The target is a Sel1 repeat family protein from Hyphomicrobiales, possibly a single domain of it: MIRSATLPRPAVEKGTSAEMLFHLGMMYRLGREVERNYVTAHKWFNIAALKGSHEARRCRCEISREMTAPEIAEAQRQARDWISLH

The starting binder is a 120-residue nanobody, numbered sequentially along the chain: QVQLQESGGGSVQAGGSLRLSCVASGSISNILKTDWYRQAPGKQRELVAGIFFDGTTVYGDFVKGRFTISRDNAKNTVYLQMDSLKPEDTAVYYCAARVLVSPRGTEKYWGHGTQVTVSS

Folding the sequences together gives this model.
Amino acid sequence: MIRSATLPRPAVEKGTSAEMLFHLGMMYRLGREVERNYVTAHKWFNIAALKGSHEARRCRCEISREMTAPEIAEAQRQARDWISLH
Amino acid sequence: QVQLQESGGGSVQAGGSLRLSCVASGSISNILKTDWYRQAPGKQRELVAGIFFDGTTVYGDFVKGRFTISRDNAKNTVYLQMDSLKPEDTAVYYCAARVLVSPRGTEKYWGHGTQVTVSS
């Protein structure tokens, strides 16, 4: 059986602002109302930085100091996957 | 500023189902996450389910697959489908939204709540 409940396409639309993505990353970085997850935070900081967020670029660097190389590679892979769909 | 209006609460027998709705209005394009919380008499408010603007969902541990959060962006509405209801699910259910209010800040807005009563 396919895990179809985990496959719904994200409702994130074209033109989602860098500020929105930065704050999504911060929610995962801080564990604000979601379990803390640096891989997911790094993913969103990556995408926000590509959209022009200087704050996301800075925060990405900060949390990278606390991440392993495999974790960073996974975050980068997830960011590329998201970008390819949007 | 965001306004949230819940509906769909009511009374149901154990084993039954209810669907709650939360309609958002105001500065809705800045909503990062919409949640359902609940509060039973004498207990602290607890997260039931949440949905981020990217569609990612989270659930409280007590849900155990019985509830499903979903969103209809065209109607600015977030739903909580509650199945296999138990008397211990009796509570006031609140819609809440985390909203980007400035480049560096967010705030949380709350609805007024809707009563759910599950009788044995």

The site combines a largely hydrophobic helical surface, including target M20, H23, L24, M27, Y28 and W44, with loop residues such as E33 and V34. The binder's CDR1 and CDR2 pack against this surface, while CDR3 lies across target E19 and H23 and forms salt bridges with E33 and E55. Every structure and binding effect described here is computed, not measured.

We begin with R to L at position 98 in CDR3, where the arginine pairs with target E33. Predicted binding comes out about equal to that of the starting design, which remains our working design. The pose shifts and the leucine rests on target M27, so hydrophobic packing may make up for the lost salt bridge.

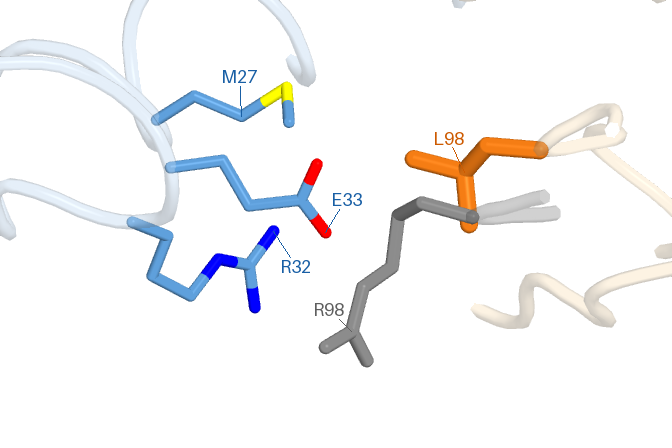
R to L at position 98 near target M27, R32 and E33, with the old side chain gray, the new one orange and target residues blue. Only one of the repeated predictions is pictured each time, with dashes for its possible hydrogen bonds; the text follows the consensus of the predictions, so the two can differ.

Next is P to I at position 103. The proline packs on target E19, and its backbone hydrogen-bonds to H23. The edit appears neutral in the prediction and is not kept. The isoleucine makes no steady contact, which suggests the proline's contacts contribute little here.

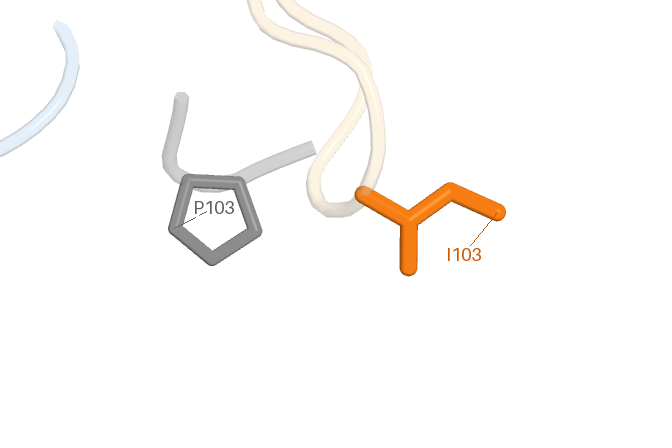
P to I at position 103, with the old binder laid onto the new pose.

Now take R to H at position 98, again replacing the partner of target E33. Next to the working design, this variant is predicted to bind far worse, and no reliable pose emerges. Losing the charge cannot be the whole reason, since leucine is tolerated. Perhaps the polar ring neither reaches target E33 nor packs well on M27.

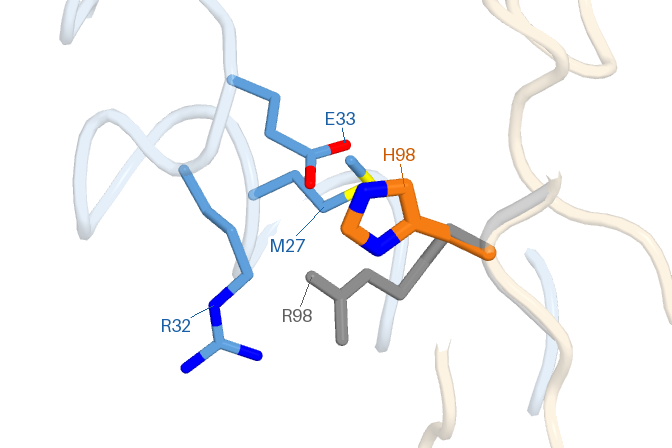
R to H at position 98, laid onto the earlier pose beside target M27, R32 and E33.

In CDR1, we try L to I at position 32, which packs on target M20 and H23. Computed binding comes out about the same, so leucine stays. The pose shifts but the isoleucine touches the same residues, suggesting that either aliphatic shape serves.

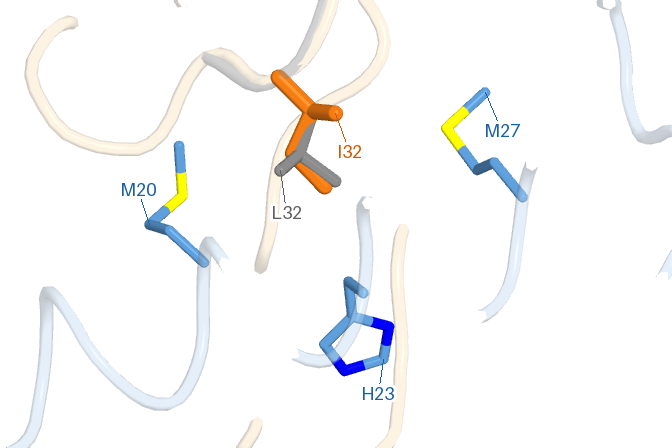
L to I at position 32 near target M20, H23 and M27, with the old binder laid onto the new pose.

The next step combines V to I at position 58, R to L at 98 and R to Y at 104. The valine grazes target V34, and the arginines pair with target E33 and E55, respectively. The set appears to compromise predicted binding and is dropped. With no dependable pose, we can only guess that removing both salt bridges costs more than removing one.

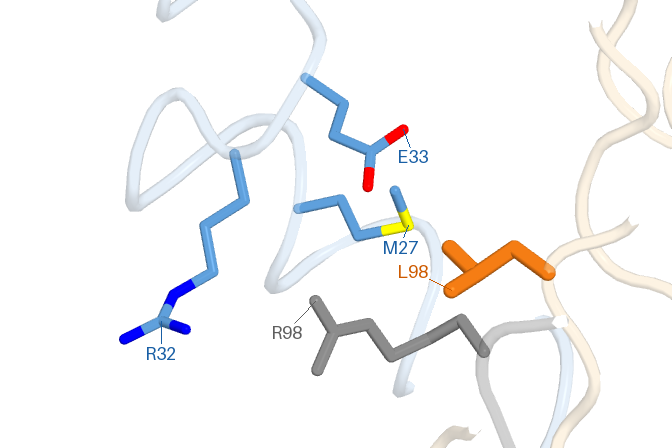
R to L at position 98, with target M27, R32 and E33.

Consider F to L at position 53, P to I at 103 and R to Y at 104. Binder F53 covers target T16, M20, L21 and L24, P103 meets E19 and H23, and R104 pairs with E55. The variant is predicted to bind about equally well and is not adopted.

Binder L53 moves to target A11 and V12, making a backbone hydrogen bond with V12, and binder D54 gains hydrogen bonds to target Y28 and W44. These gains may offset the losses: binder F52 leaves target L24, and neither new CDR3 residue holds a steady contact.

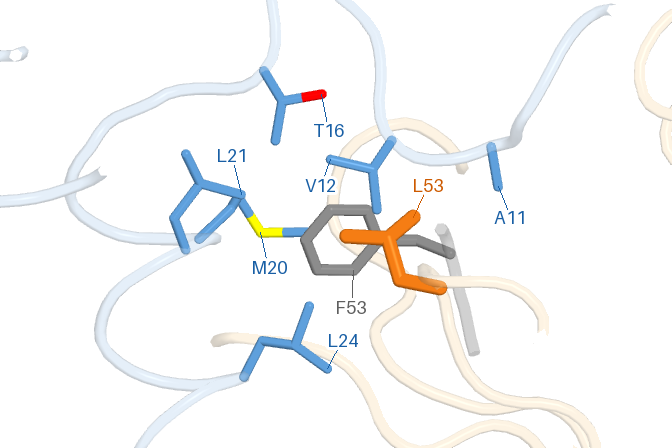
F to L at position 53, with target A11, V12, T16, M20, L21 and L24.

We now pair F to E at position 53 and D to N at 54 with R to Y at 104. The old residues touch, in turn, the target's patch around M20, its W44 and its E55. Predicted binding comes out far weaker, with no trustworthy pose. A carboxylate on a hydrophobic patch is a plausible cause, but the edits cannot be separated.

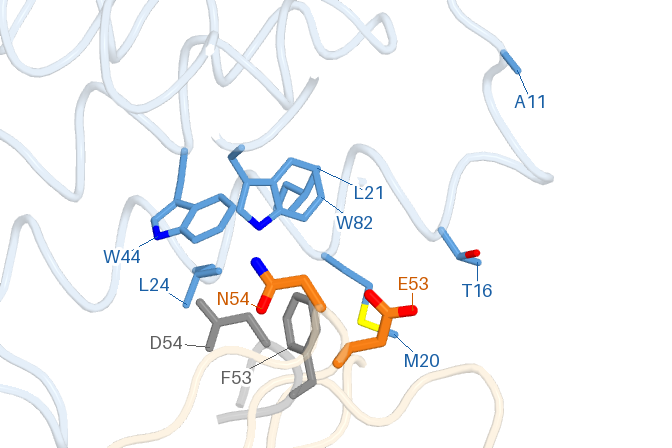
F to E at position 53 and D to N at 54, with target T16, M20, L21, L24 and W44.

Take S to M at position 29, where the serine only brushes target M20. In the model this appears neutral, and serine is retained. The pose shifts and binder R104 loses its salt bridge to target E55. The methionine still only brushes M20, so its bulk seems to go unused.

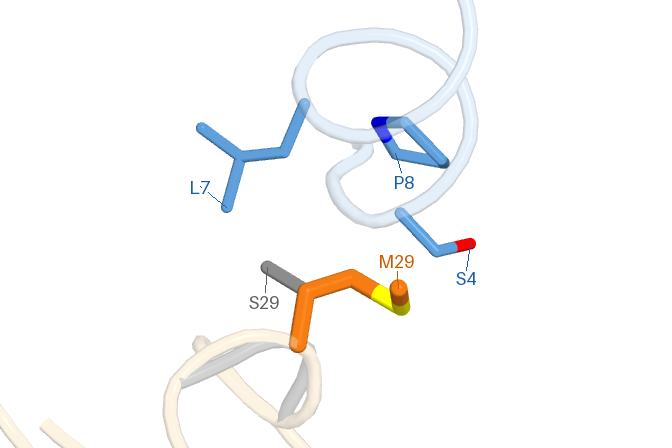
S to M at position 29 near target S4, L7 and P8, with the old binder laid onto the new pose.

Next comes L to A at position 100, whose leucine packs on target E19, M20 and H23. The variant is predicted to bind better and becomes the working design.

Alanine keeps only the H23 contact, but the pose shifts. Binder L32 reaches target M27 and the backbone of binder S102 hydrogen-bonds to target H23, although binder R104 now lies near the like-charged target R58. The leucine may have been propping the surfaces apart, so that trimming it lets its neighbors settle.

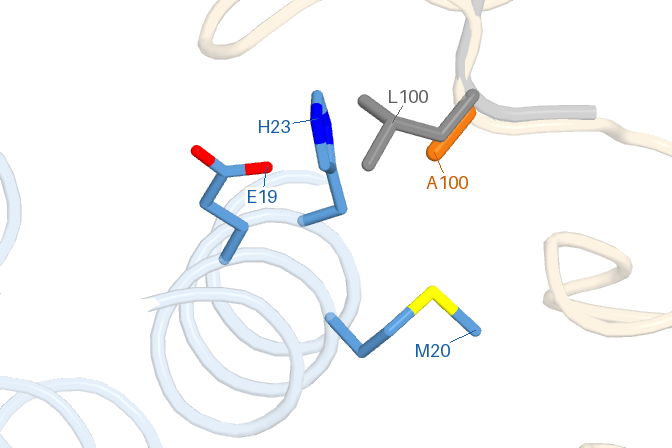
L to A at position 100, with target E19, M20 and H23.

On this background we make T to N at position 56, R to W at 98 and T to H at 106. Binder T56 grazes target Y28. Binder R98 packs on target M27 and pairs with E33, close to the positive R32, while binder T106 packs on target H23 and hydrogen-bonds to R32. Computed binding comes out weaker, and the set is discarded.

In a shifted pose, binder W98 packs on target M27, R32 and E33, binder H106 hydrogen-bonds to target H23, and binder N56 has no steady partner. However, binder F52 leaves target Y28, and binder S102 and P103 lose their backbone bonds to target H23. The larger rings may gain their contacts by displacing more useful ones.

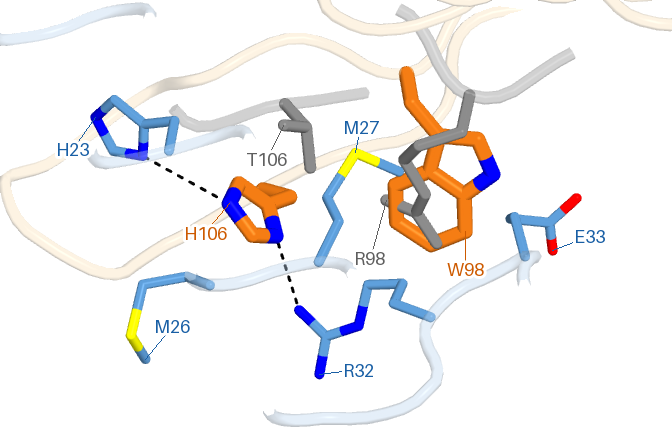
R to W at position 98 and T to H at 106, with target H23, M26, M27, R32 and E33.

The next step joins N to R at position 30, P to I at 103 and G to S at 105. The asparagine skims target M20, the proline's backbone bonds to target H23, and the glycine skims H23. Together the edits appear to boost predicted binding, and all are carried forward.

Binder R30 forms a salt bridge with target E19, while S105 remains peripheral. Binder I103 makes backbone hydrogen bonds to target E19 and H23; unlike proline, it has a backbone NH to offer. Engaging E19 probably helps, though no single edit can take the credit.

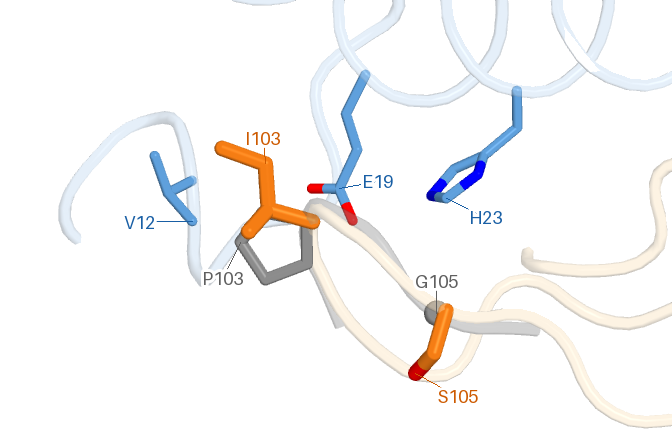
P to I at position 103 and G to S at 105, with target V12, E19 and H23.

Now try L to R at position 32, S to D at 102 and S to E at 105. Binder L32 packs on target M20, H23 and M27, the backbone of S102 bonds to H23, and S105 lies lightly against it. This variant is predicted to bind far worse, and its pose is unresolved. Burying arginine among methionines and adding acids to a loop near target E19 could both be costly.

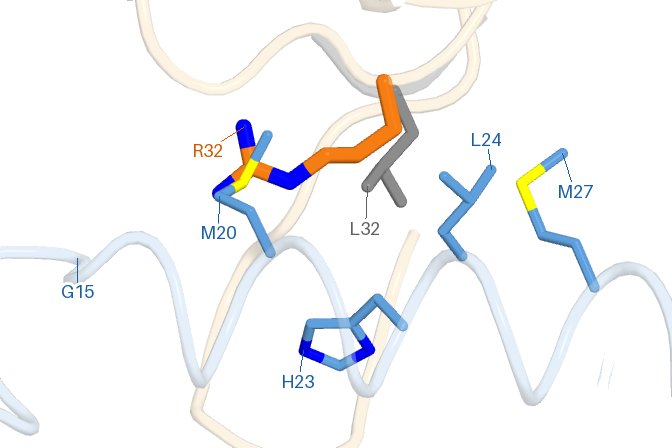
L to R at position 32, laid onto the earlier pose beside target M20, H23, L24 and M27.

We return to CDR3 with R to D at position 98. The arginine currently packs on target M27 and R32 and pairs with E33. Predicted binding comes out far weaker, so arginine stays. The aspartate still touches M27 but puts a negative charge beside target E33, as binder D35 also does. Binder K33 gains a salt bridge to E33 while losing its hydrogen bond to that residue's backbone. Repulsion likely explains why this edit fares so differently from leucine.

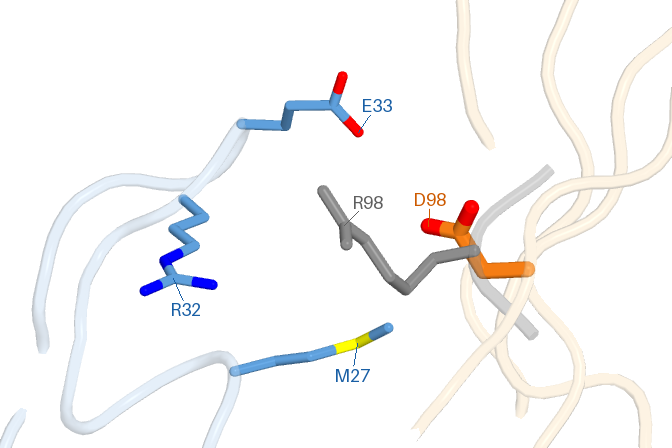
R to D at position 98, with target M27, R32 and E33.

In CDR2, consider F to L at position 52, where the ring packs on target L24, M27, Y28 and V34. The edit appears to strengthen computed binding and joins the working design. Leucine keeps these contacts apart from L24, and binder F53 gains packing on target V12 and T16. Binder R98 stops packing on target M27 and R32, and binder T106 loses its bond to R32. A smaller hydrophobe may let CDR2 seat better, though the mixed contact changes do not settle the matter.

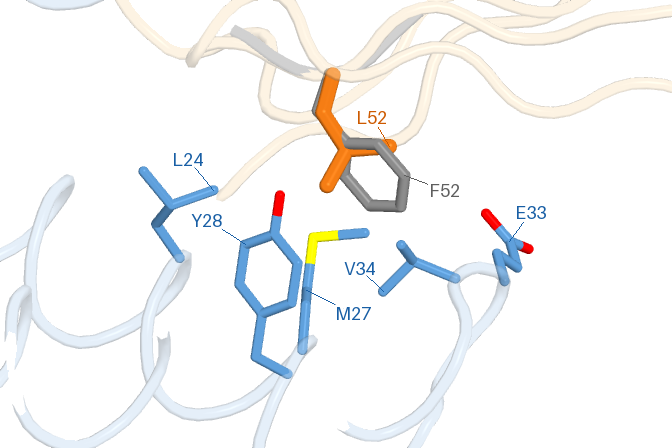
F to L at position 52 near target L24, M27, Y28 and V34, with the old binder laid onto the new pose.

Next is T to N at position 106, which packs on target H23. The variant is predicted to bind about as well as the working design and is not kept. Asparagine only grazes H23, and binder I103 loses contact with target F22, so these contacts seem to matter little.

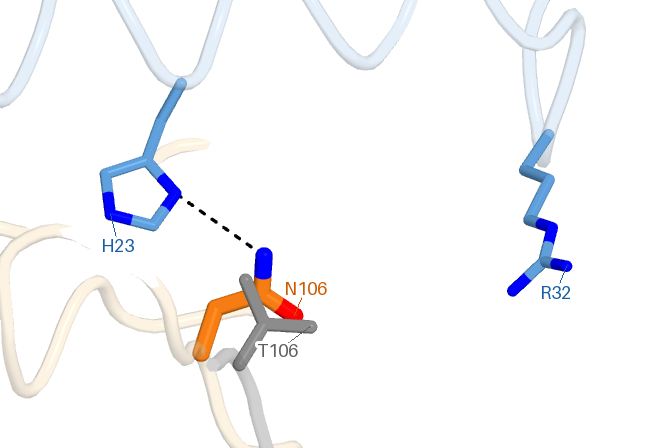
T to N at position 106, with target H23 and R32.

Now combine F to L at position 53, G to S at 55 and V to I at 58. The phenylalanine packs on target V12, T16 and M20, the glycine skims A11, and the valine skims E33 and V34. Modelled binding comes out stronger, and the working design takes all of them.

Binder L53 sits on target M20 and L24, I58 packs on target V34, and S55 still only skims A11. Binder R30 and A100 also gain packing on target M20. A closer hydrophobic fit is the likely reason, but the share of each edit is unknown.

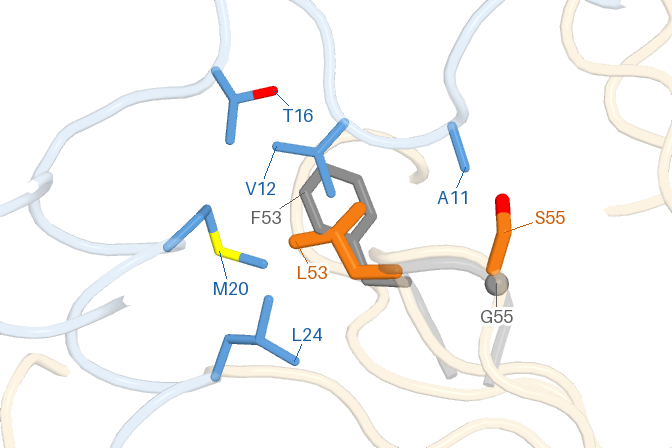
F to L at position 53 and G to S at 55, with target A11, V12, T16, M20 and L24.

Take K to N at position 33. This binder lysine packs on target M27 and E33 and hydrogen-bonds to the E33 backbone. The edit appears to compromise predicted binding and is set aside. Asparagine retains only the M27 contact, probably because it is too short to reach the target loop.

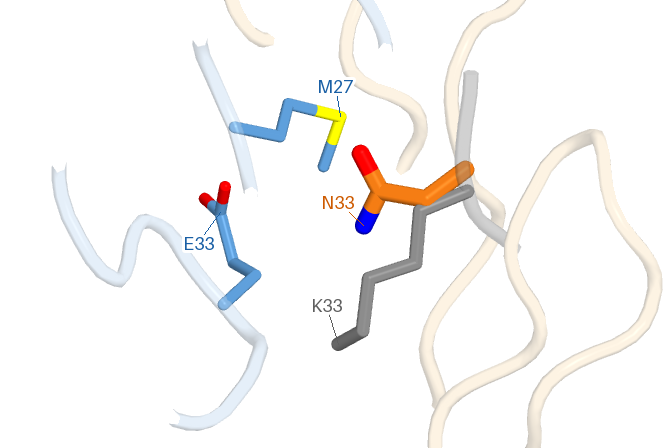
K to N at position 33, with target M27 and E33.

Then comes D to N at position 54. The aspartate packs on target L24, Y28 and W44 and hydrogen-bonds to both aromatic residues. The variant is predicted to bind worse, so aspartate stays.

Asparagine keeps the bond to Y28 but loses the one to W44. Binder T56, L53 and K33 also lose contacts with target Y28, L24 and the E33 backbone, respectively. A carboxylate accepts hydrogen bonds through both oxygens, so it likely serves the tyrosine hydroxyl and tryptophan NH better than an amide can.

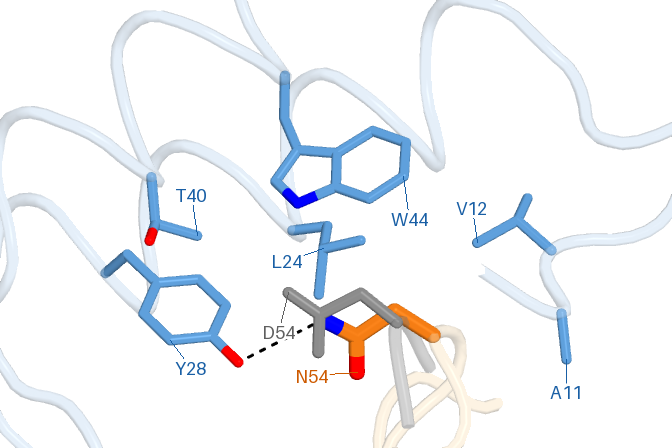
D to N at position 54, with target L24, Y28, T40 and W44.

We also try S to E at position 29, still barely in contact with target M20. Predicted binding comes out about equal, and the edit is not kept. Glutamate is just as peripheral, and binder R104 no longer lies near target R58. As with methionine, this position seems too far out to matter.

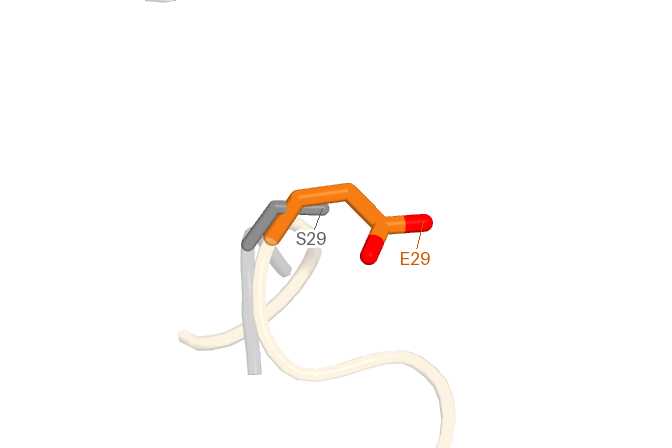
S to E at position 29, with no target residue close enough to be drawn.

The working design is now the best overall, with a confidently modelled interface and predicted binding far stronger than at the start. It carries R30, L52, L53, S55, I58, A100, I103 and S105: QVQLQESGGGSVQAGGSLRLSCVASGSISRILKTDWYRQAPGKQRELVAGILLDSTTIYGDFVKGRFTISRDNAKNTVYLQMDSLKPEDTAVYYCAARVAVSIRSTEKYWGHGTQVTVSS

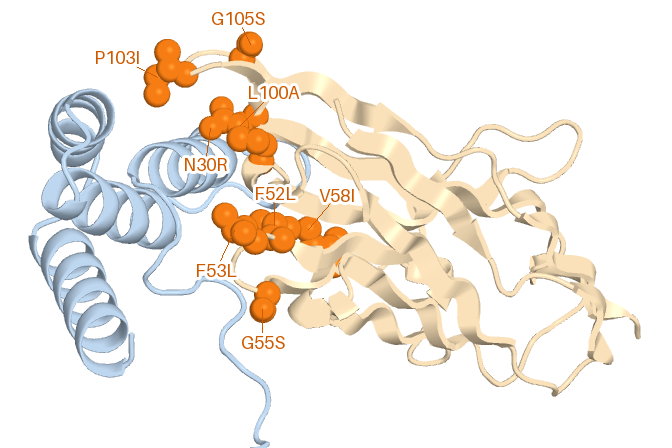
The final complex, with the target pale blue, the binder pale orange and side chains that differ from the start as orange spheres.

What does this target want? The predictions favor moderately sized aliphatic side chains at binder positions 32, 52, 53 and 58, covering target M20, L24, M27, Y28 and V34. They favor a small residue at binder position 100, with the backbone at 102 and 103 bonding to target H23.

Around that core, they favor binder D54 against target Y28 and W44, and the long, positive binder K33 against target E33. Arginine at binder position 98 also suits E33, though leucine is tolerated. Binder R30 complements target E19, but like L53 and I58, it has support only as part of a group of edits. Binder positions 29 and 106 accept the substitutions tried.

The predictions argue against aspartate or histidine at binder position 98 and asparagine at 33 or 54. Less certainly, since the evidence comes from combined edits, they argue against charges at 32 or 53, acids at 102 and 105, and bulky rings that disturb the CDR3 backbone's hold on target H23.